Designing a minibinder against an ESAT-6-like protein

The starting design was a 79-residue minibinder that laid two helices along a largely helical target, an ESAT-6-like protein from Nocardioides.

Starting design: MSKKKKKKKLKKILKRVKKIAAKAVKVITDSPSDLLDVLKNIDDDDELKKEVDKILKKFKKNSDDVVDEVKDVLKDASD

Target: MLLFMAFQDLVTELGAIAARLHADRDRASRQVETLLDGGWSGAAATAYDEGWADWQAGADRVLDGLEAMTDLLRGVERSFVTTDRDGAAAVGRLTARLG

Backbone model:
């Protein structure tokens, strides 16, 4: 019982963390896109934009990792009540996305 | 597997996931501020490009470490 509640609490915490980080990522993206759309151009602007795209890709991989761990914990929660036959397949699909 | 061994494995997974999540928070929150600060503080194009590259190399290393730790905990849990 106590261990089940610890898993449940962590799932809730990971959801809150993911929502916060998606919001932070979106806010940062809007700030950068506004700067780039504001007439800044040339080799430095291109390099900055490419670097920003690289950051977005890496951040997406990290956020996918948070989702994968959340799904793992949900699978553990379900195993206290139900069978665990589908959890391994879901984890495999998310792991492939992390790539 | 005994209940005692399974419970110990589950506690280990819990601790590892919390640690990885804390790292993920730091990795994602630190770099956007640094990238925006480059624009405020650097006028020289060559210096700007060098500083952006430095920030992104650090970010790439740290984000790769987080992703690798996620893959490890997912693998260990599936065993």
């Amino acid at each position: 019982m106590l261990l089940f509640m610890a898993f449940q609490d962590l799932v809730t915490e990971l959801g809150a963390i993911a929502a916060r980080l998606h919001a932070d990522r979106d806010r940062a993206s809007r700030q950068v896109e506004t700067l780039l759309d504001g007439g800044w151009s040339g080799a430095a602007a291109t390099a900055y934009d490419e670097g920003w795209a690289d950051w977005q890709a890496g951040a997406d991989r990290v956020l996918d990792g948070l989702e994968a761990m959340t799904d793992l914990l949900r699978g553990v929660e379900r195993s206290f009540v139900t069978t665990d036959r589908d959890g391994a397949a879901a984890v495999g699909r998310l792991t492939a996305r992390l790539g | 597997m005994s209940k005692k061994k399974k419970k110990k494995k589950l506690k280990k997974i819990l601790k590892r996931v919390k640690k990885i999540a804390a790292k993920a928070v730091k990795v994602i929150t630190d770099s956007p501020s640094d990238l925006l600060d480059v624009l405020k503080n650097i006028d020289d194009d060559d210096e700007l490009k060098k500083e952006v590259d430095k920030i992104l190399k650090k970010f790439k290393k740290n984000s790769d470490d987080v992703v690798d730790e996620v893959k490890d905990v997912l693998k260990d849990a599936s065993d």

The binder's first helix ran from target Phe7 past Met69 and Trp55 to Trp40, and its second returned past target Tyr48 and Arg61 to Leu72. The interface was mostly hydrophobic. All structures and effects on binding were computed, not measured. Each mutant was made from, and compared with, the best design so far, called the working design.

1. Leu36→Phe + Leu48→Met changed residues lying against target Gln31 and Trp40, respectively. The mutant ranked about the same and was not kept. Phe36 added target Val32 and Met48 added Ala44, but binder Leu35 lost its hold on target Tyr48 and Trp55, perhaps cancelling the gains.

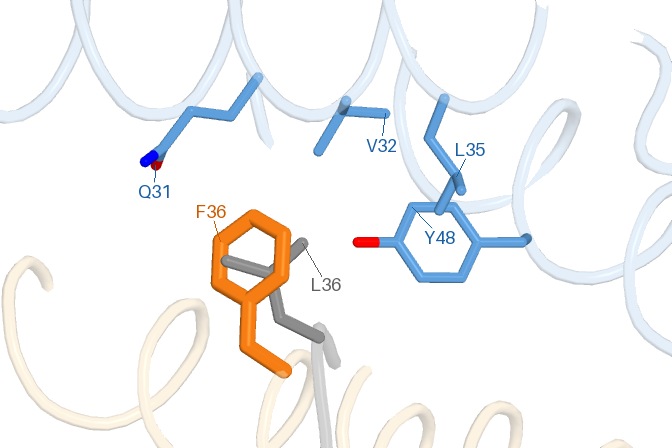
Leu36→Phe near target Gln31 and Val32, with the old side chain gray, the new one orange and target residues blue. Only one of the repeated predictions is pictured each time, with dashes for its possible hydrogen bonds; the text goes by what most predictions agree on, which may be fewer bonds.

2. Leu10→Val + Val70→Pro + Leu74→Asp altered contacts with target Leu3, Phe7 and Val76 (position 10), Gly65 and Met69 (70), and Ala68 and Leu72 (74). Predicted affinity was far lower. Val10 lost target Val76, and neither Pro70 nor Asp74 held a lasting contact. Proline probably disturbed the second helix, while aspartate suits a hydrophobic patch poorly.

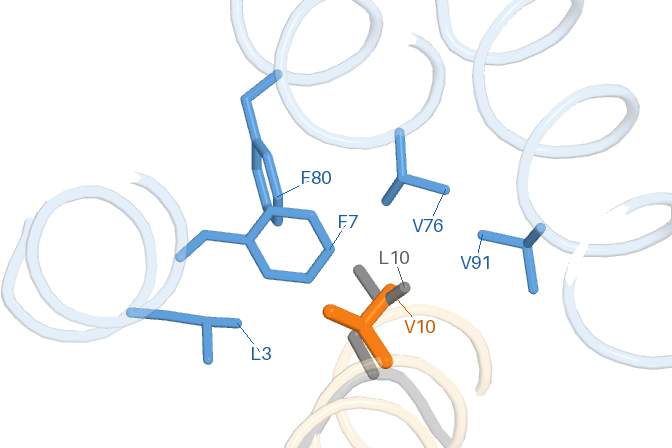
Leu10→Val near target Leu3, Phe7 and Val76.

3. Leu10→Tyr + Leu39→Phe replaced one leucine beside target Phe7 and another against target Leu35, Trp40 and Tyr48. The modelled interaction was essentially unchanged. Tyr10 reached target Phe80 while Phe39 lost Tyr48, possibly an even trade.

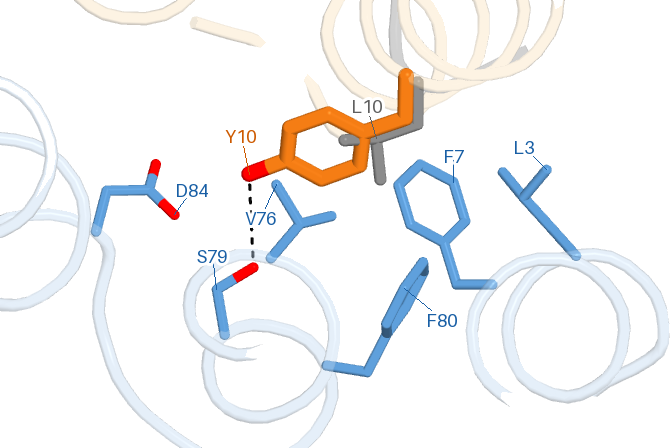
Leu10→Tyr near target Phe7, Val76 and Phe80.

4. Leu10→Tyr + Ile28→Leu + Phe59→Gln combined that tyrosine with changes facing target Leu21, Val62 and Leu63 (position 28) and Trp55, Gly58 and Ala59 (59). The ranking hardly moved. Tyr10 hydrogen-bonded to target Ser79 and Leu28 added Ala59, which may have offset Gln59 retaining only Trp55.

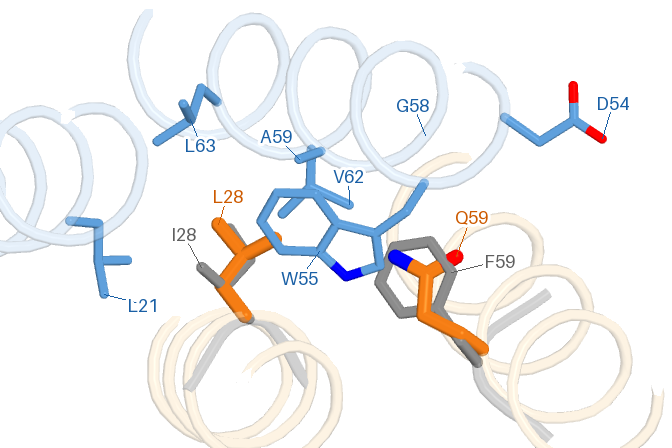
Ile28→Leu + Phe59→Gln near target Trp55, Ala59 and Val62.

5. In Ala21→Val + Pro32→Val + Leu56→His, the alanine had grazed target Leu14, the proline had met target Ala28 and Trp55, and the leucine Gly51 and Trp55. Predicted affinity stayed similar. Val21 settled against target Leu14 and Ile17, Val32 preserved the proline's contacts, and His56 lost Trp55, so the effects may have balanced.

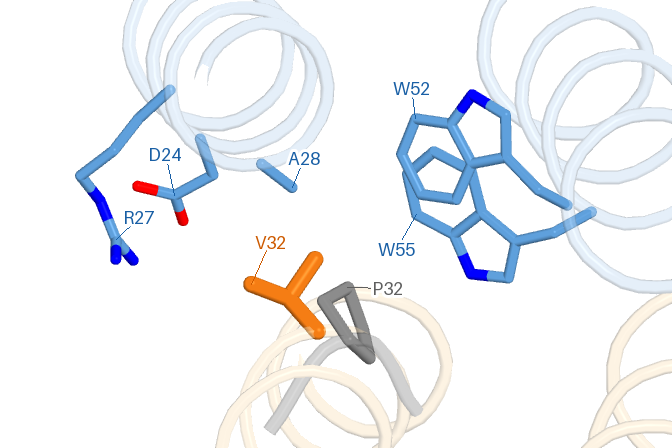
Pro32→Val near target Ala28 and Trp55.

6. Ile13→Gln + Phe59→Leu replaced an isoleucine skimming target Leu72 and Leu73 and the ring beside target Trp55. This mutant ranked far worse. It could not be placed reliably on the target, so no contacts explained the result.

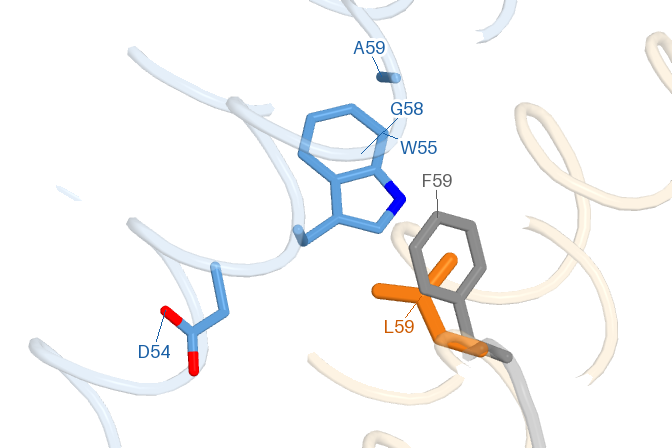
Phe59→Leu with target Trp55, Gly58 and Ala59.

7. Lys18→Ala + Ala24→Phe + Pro32→Ala changed first-helix residues touching target Leu10, Leu66, and Ala28 with Trp55, respectively. The modelled interaction became much weaker. Both new alanines made less contact. Phe24 spread across target Val62, Gly65, Leu66 and Met69, while binder Val66, Val67 and Val73 lost contacts there, suggesting that the ring crowded out the second helix.

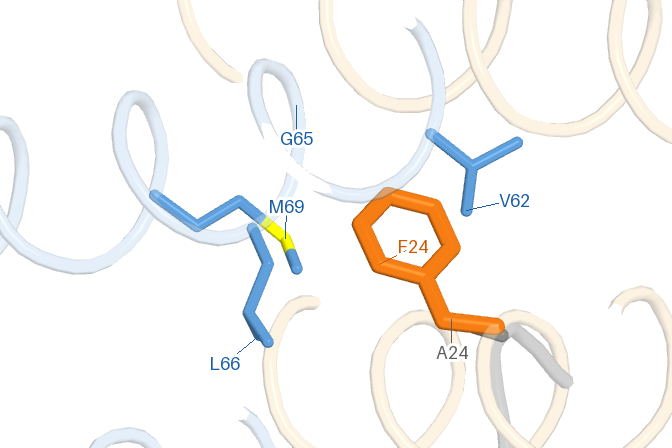
Ala24→Phe near target Val62, Leu66 and Met69.

8. Ile20→Val + Ala21→Glu altered neighbours that rested on target Met69 and brushed target Leu14, respectively. Predicted affinity was much lower. Val20 still touched Met69, but Glu21 lay close to target Glu13, making charge repulsion a likely contributor.

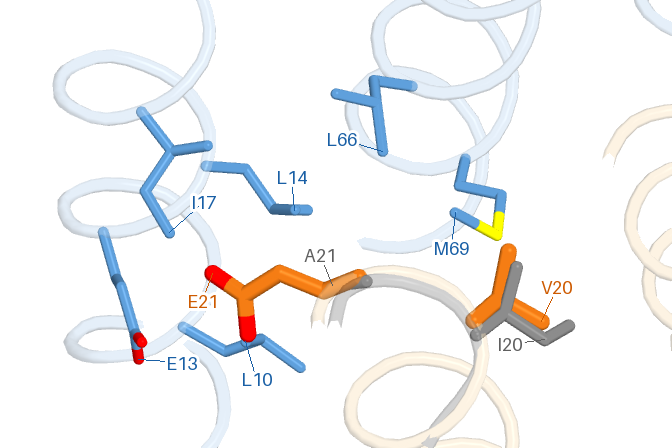
Ile20→Val + Ala21→Glu near target Glu13, Leu14 and Met69.

9. Val17→Met + Val70→Tyr enlarged valines from opposite helices that both touched target Met69. The pair ranked far worse. Met17 kept the valine's partners and Tyr70 hydrogen-bonded to the backbone of target Val62, yet binder Ile20 and Ala24 lost their packing. The site probably lacked room for the added bulk.

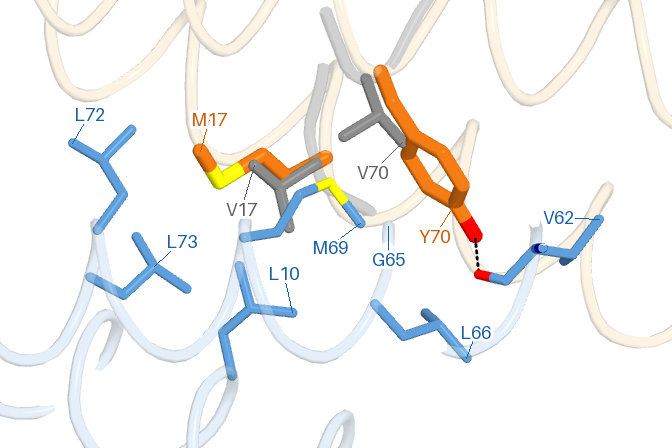
Val17→Met + Val70→Tyr near target Val62, Met69 and Leu73.

10. Val17→Glu + Leu39→Met + Leu74→Lys changed a valine among target Leu10, Met69 and Leu73, and leucines beside target Trp40 and Leu72. The modelled interaction got far weaker. Glu17 lost target Leu10, Met39 lost Tyr48, and Lys74 scarcely reached the surface. Placing charges on nonpolar patches was probably costly.

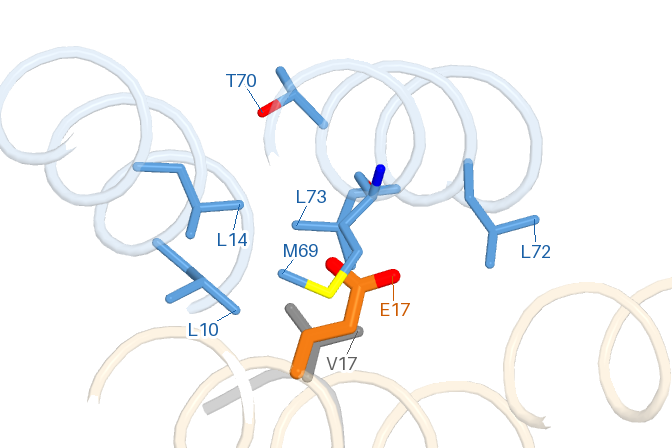
Val17→Glu near target Leu10, Met69 and Leu73.

11. Ala21→Met + Ile28→Thr + Leu74→Met revisited residues near target Leu14, Leu63 and Leu72, respectively. The result was a much lower predicted affinity. Both methionines gained partners, but Thr28 lost target Leu63, and binder Leu14 and Val17 shed contacts. Met21 may have wedged the first helix outward, and threonine may have been too polar for its site.

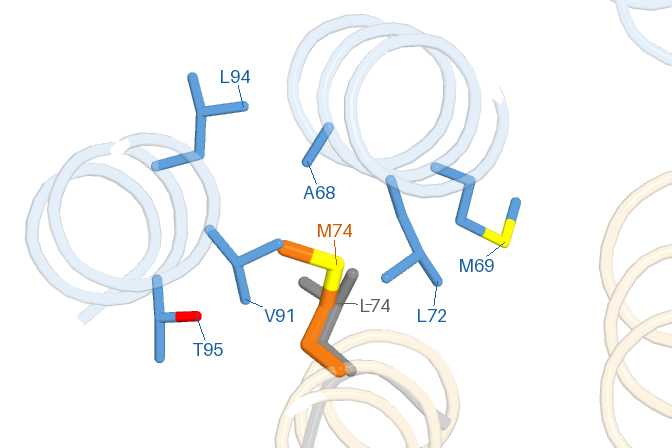
Leu74→Met near target Ala68, Leu72 and Val91.

12. Leu10→Asn + Pro32→Ala + Val67→Ile altered contacts with target Leu3, Phe7 and Val76 (position 10), Ala28 and Trp55 (32), and Arg61 and Val62 (67). The mutant ranked better and became the working design. The new residues kept only target Phe7, Trp55 and Arg61, respectively, while binder Ser31 gained a hydrogen bond to target Trp55. Removing proline may have relaxed the helix, but earlier mutants lacking it made that bond without ranking better, so the cause remained unclear.

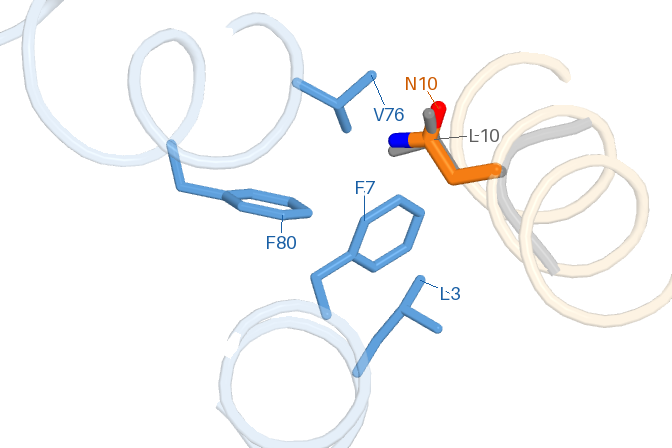
Leu10→Asn near target Leu3, Phe7 and Val76.

13. Leu14→Phe + Val25→Ala + Leu35→Phe changed residues against target Ala6, Phe7 and Leu10 (position 14), Ile17 (25), and Tyr48, Trp52 and Trp55 (35). Predicted affinity was lower. The rings kept or extended the old contacts, but Ala25 hardly reached target Ile17, and binder Asn10 and Lys11 lost theirs. The larger side chains may have shifted the helix.

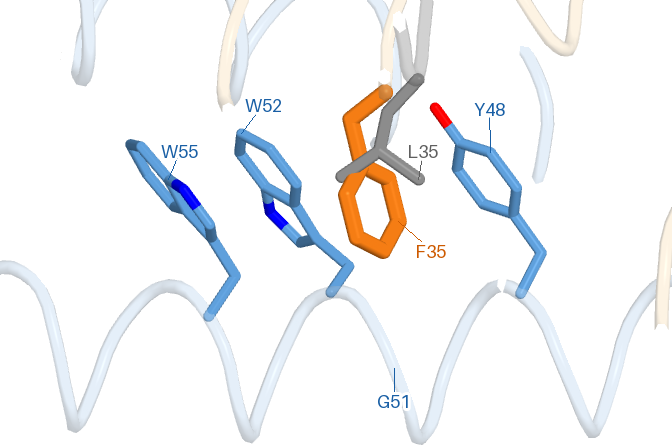
Leu35→Phe near target Tyr48, Trp52 and Trp55.

14. Ala24→Phe + Asp64→Tyr + Ile67→Val replaced the alanine on target Leu66, the aspartate salt-bridged to target Arg61, and the isoleucine against that arginine. The modelled interaction was much weaker. Tyr64 touched Arg61 without pairing its charge, and Val67 made only glancing contact. Phe24 again covered target Met69 as binder Val73 lost it, so crowding and the missing salt bridge plausibly both mattered.

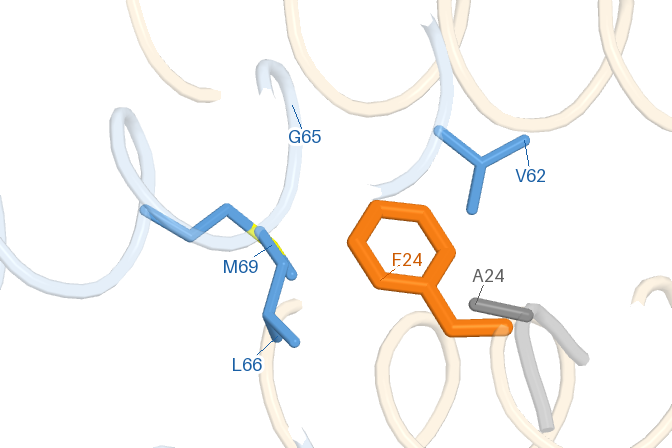
Ala24→Phe beside target Gly65, Leu66 and Met69.

15. Asp64→Phe + Val73→Tyr changed the partner of target Arg61 and a valine on target Met69 and Leu72. It ranked far worse. Tyr73 retained those neighbours, whereas Phe64 found no stable partner. The lost salt bridge was a likely cause, though the tyrosine's bulk could have contributed.

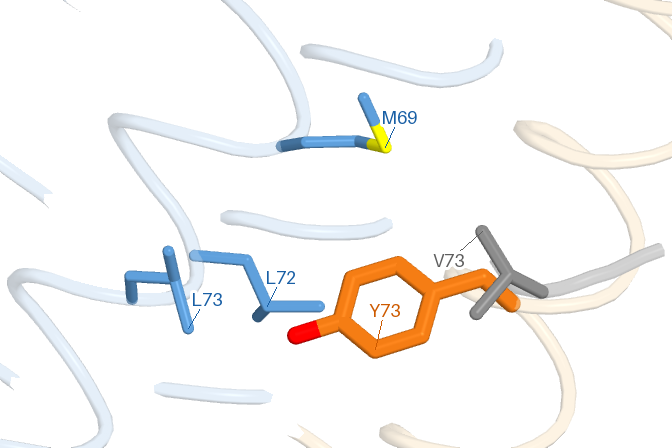
Val73→Tyr near target Met69 and Leu72.

16. Leu48→Tyr + Asp64→Tyr replaced a leucine on target Trp40 and Tyr48 along with the same aspartate. The modelled interaction got weaker. Binder Tyr48 exchanged target Tyr48 for Ala44, and Tyr64 made no persistent contact, again suggesting that the charge pair mattered.

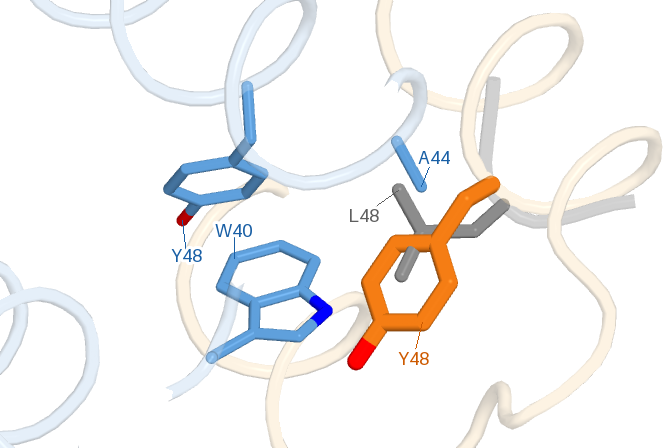
Leu48→Tyr near target Trp40, Ala44 and Tyr48.

17. Ala32→Met + Leu39→Gly changed an alanine on target Trp55 and a leucine on target Leu35, Trp40 and Tyr48. Predicted affinity was higher, and this became the working design. Met32 spanned target Asp24, Ala28, Trp52 and Trp55. Gly39 made little contact, but neighbouring Lys40 now touched target Leu35 and hydrogen-bonded to Gln31. Flexible methionine probably filled space beside the tryptophans, and glycine may have let the lysine approach.

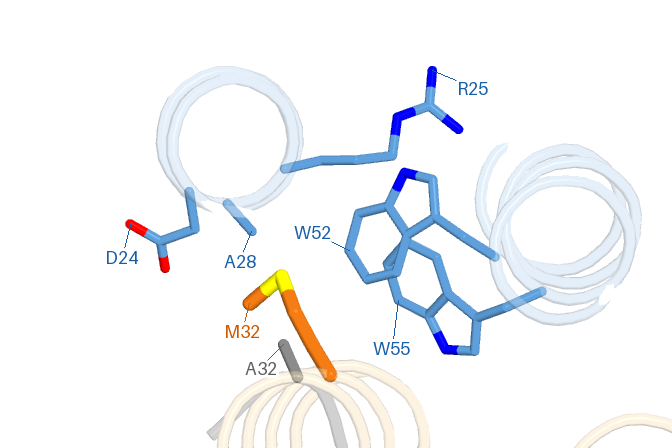
Ala32→Met near target Asp24, Ala28, Trp52 and Trp55.

18. Ala24→Gln + Lys40→Gln altered the alanine on target Leu66 and the lysine bonded to target Gln31. The ranking was about level, and the working design stayed. Gln24 hydrogen-bonded to the backbone of target Val62 while Gln40 lost the bond to Gln31, perhaps an equal exchange.

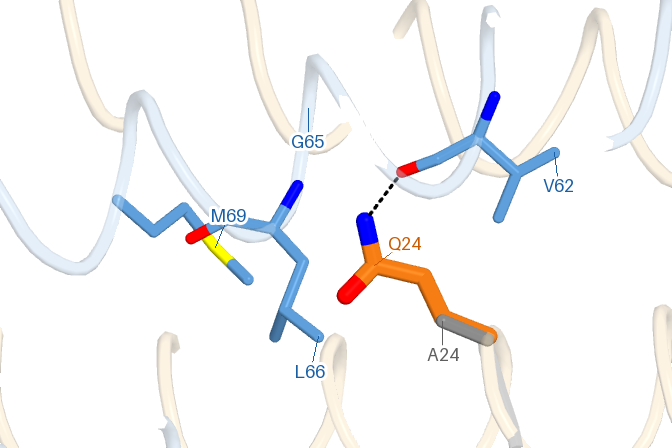
Ala24→Gln near target Val62 and Leu66.

The best design overall was mutant 17, carrying Leu10→Asn + Pro32→Met + Leu39→Gly + Val67→Ile. It ranked far better than the start, and its interface was predicted with confidence.

Final design: MSKKKKKKKNKKILKRVKKIAAKAVKVITDSMSDLLDVGKNIDDDDELKKEVDKILKKFKKNSDDVIDEVKDVLKDASD

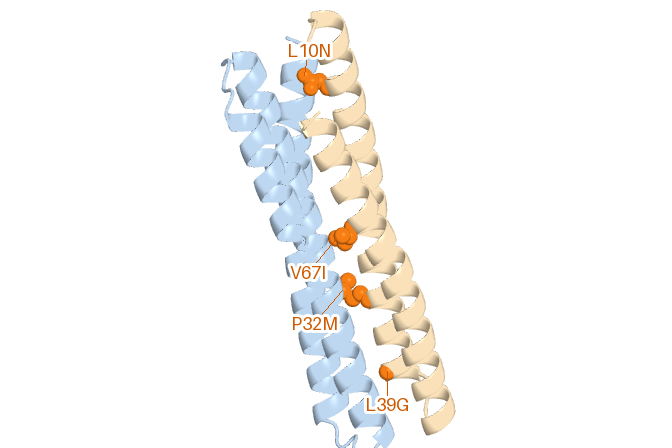
The final complex, with the target pale blue, the binder pale orange and side chains that differ from the start as orange spheres.

Because mutations always came in groups, the lessons for single positions were inferences. The predictions favored a hydrophobic face with modest side chains around target Met69 and Leu72, supplied by binder Val17, Ile20, Val70, Val73 and Leu74, and an aliphatic residue at position 28. Around target Trp55 they favored a long, flexible methionine at 32, supported by binder Leu35, Leu56 and Phe59. They also favored aspartate at 64, opposite target Arg61. Binder positions 10 and 39 accepted very different side chains.

The predictions disfavored mutants with charges at binder positions 17 or 74, glutamate or methionine at 21, proline at 70, or aromatic rings at 24, 64, 70 or 73. Extra contact from a larger side chain tended not to help when neighbouring residues lost their own.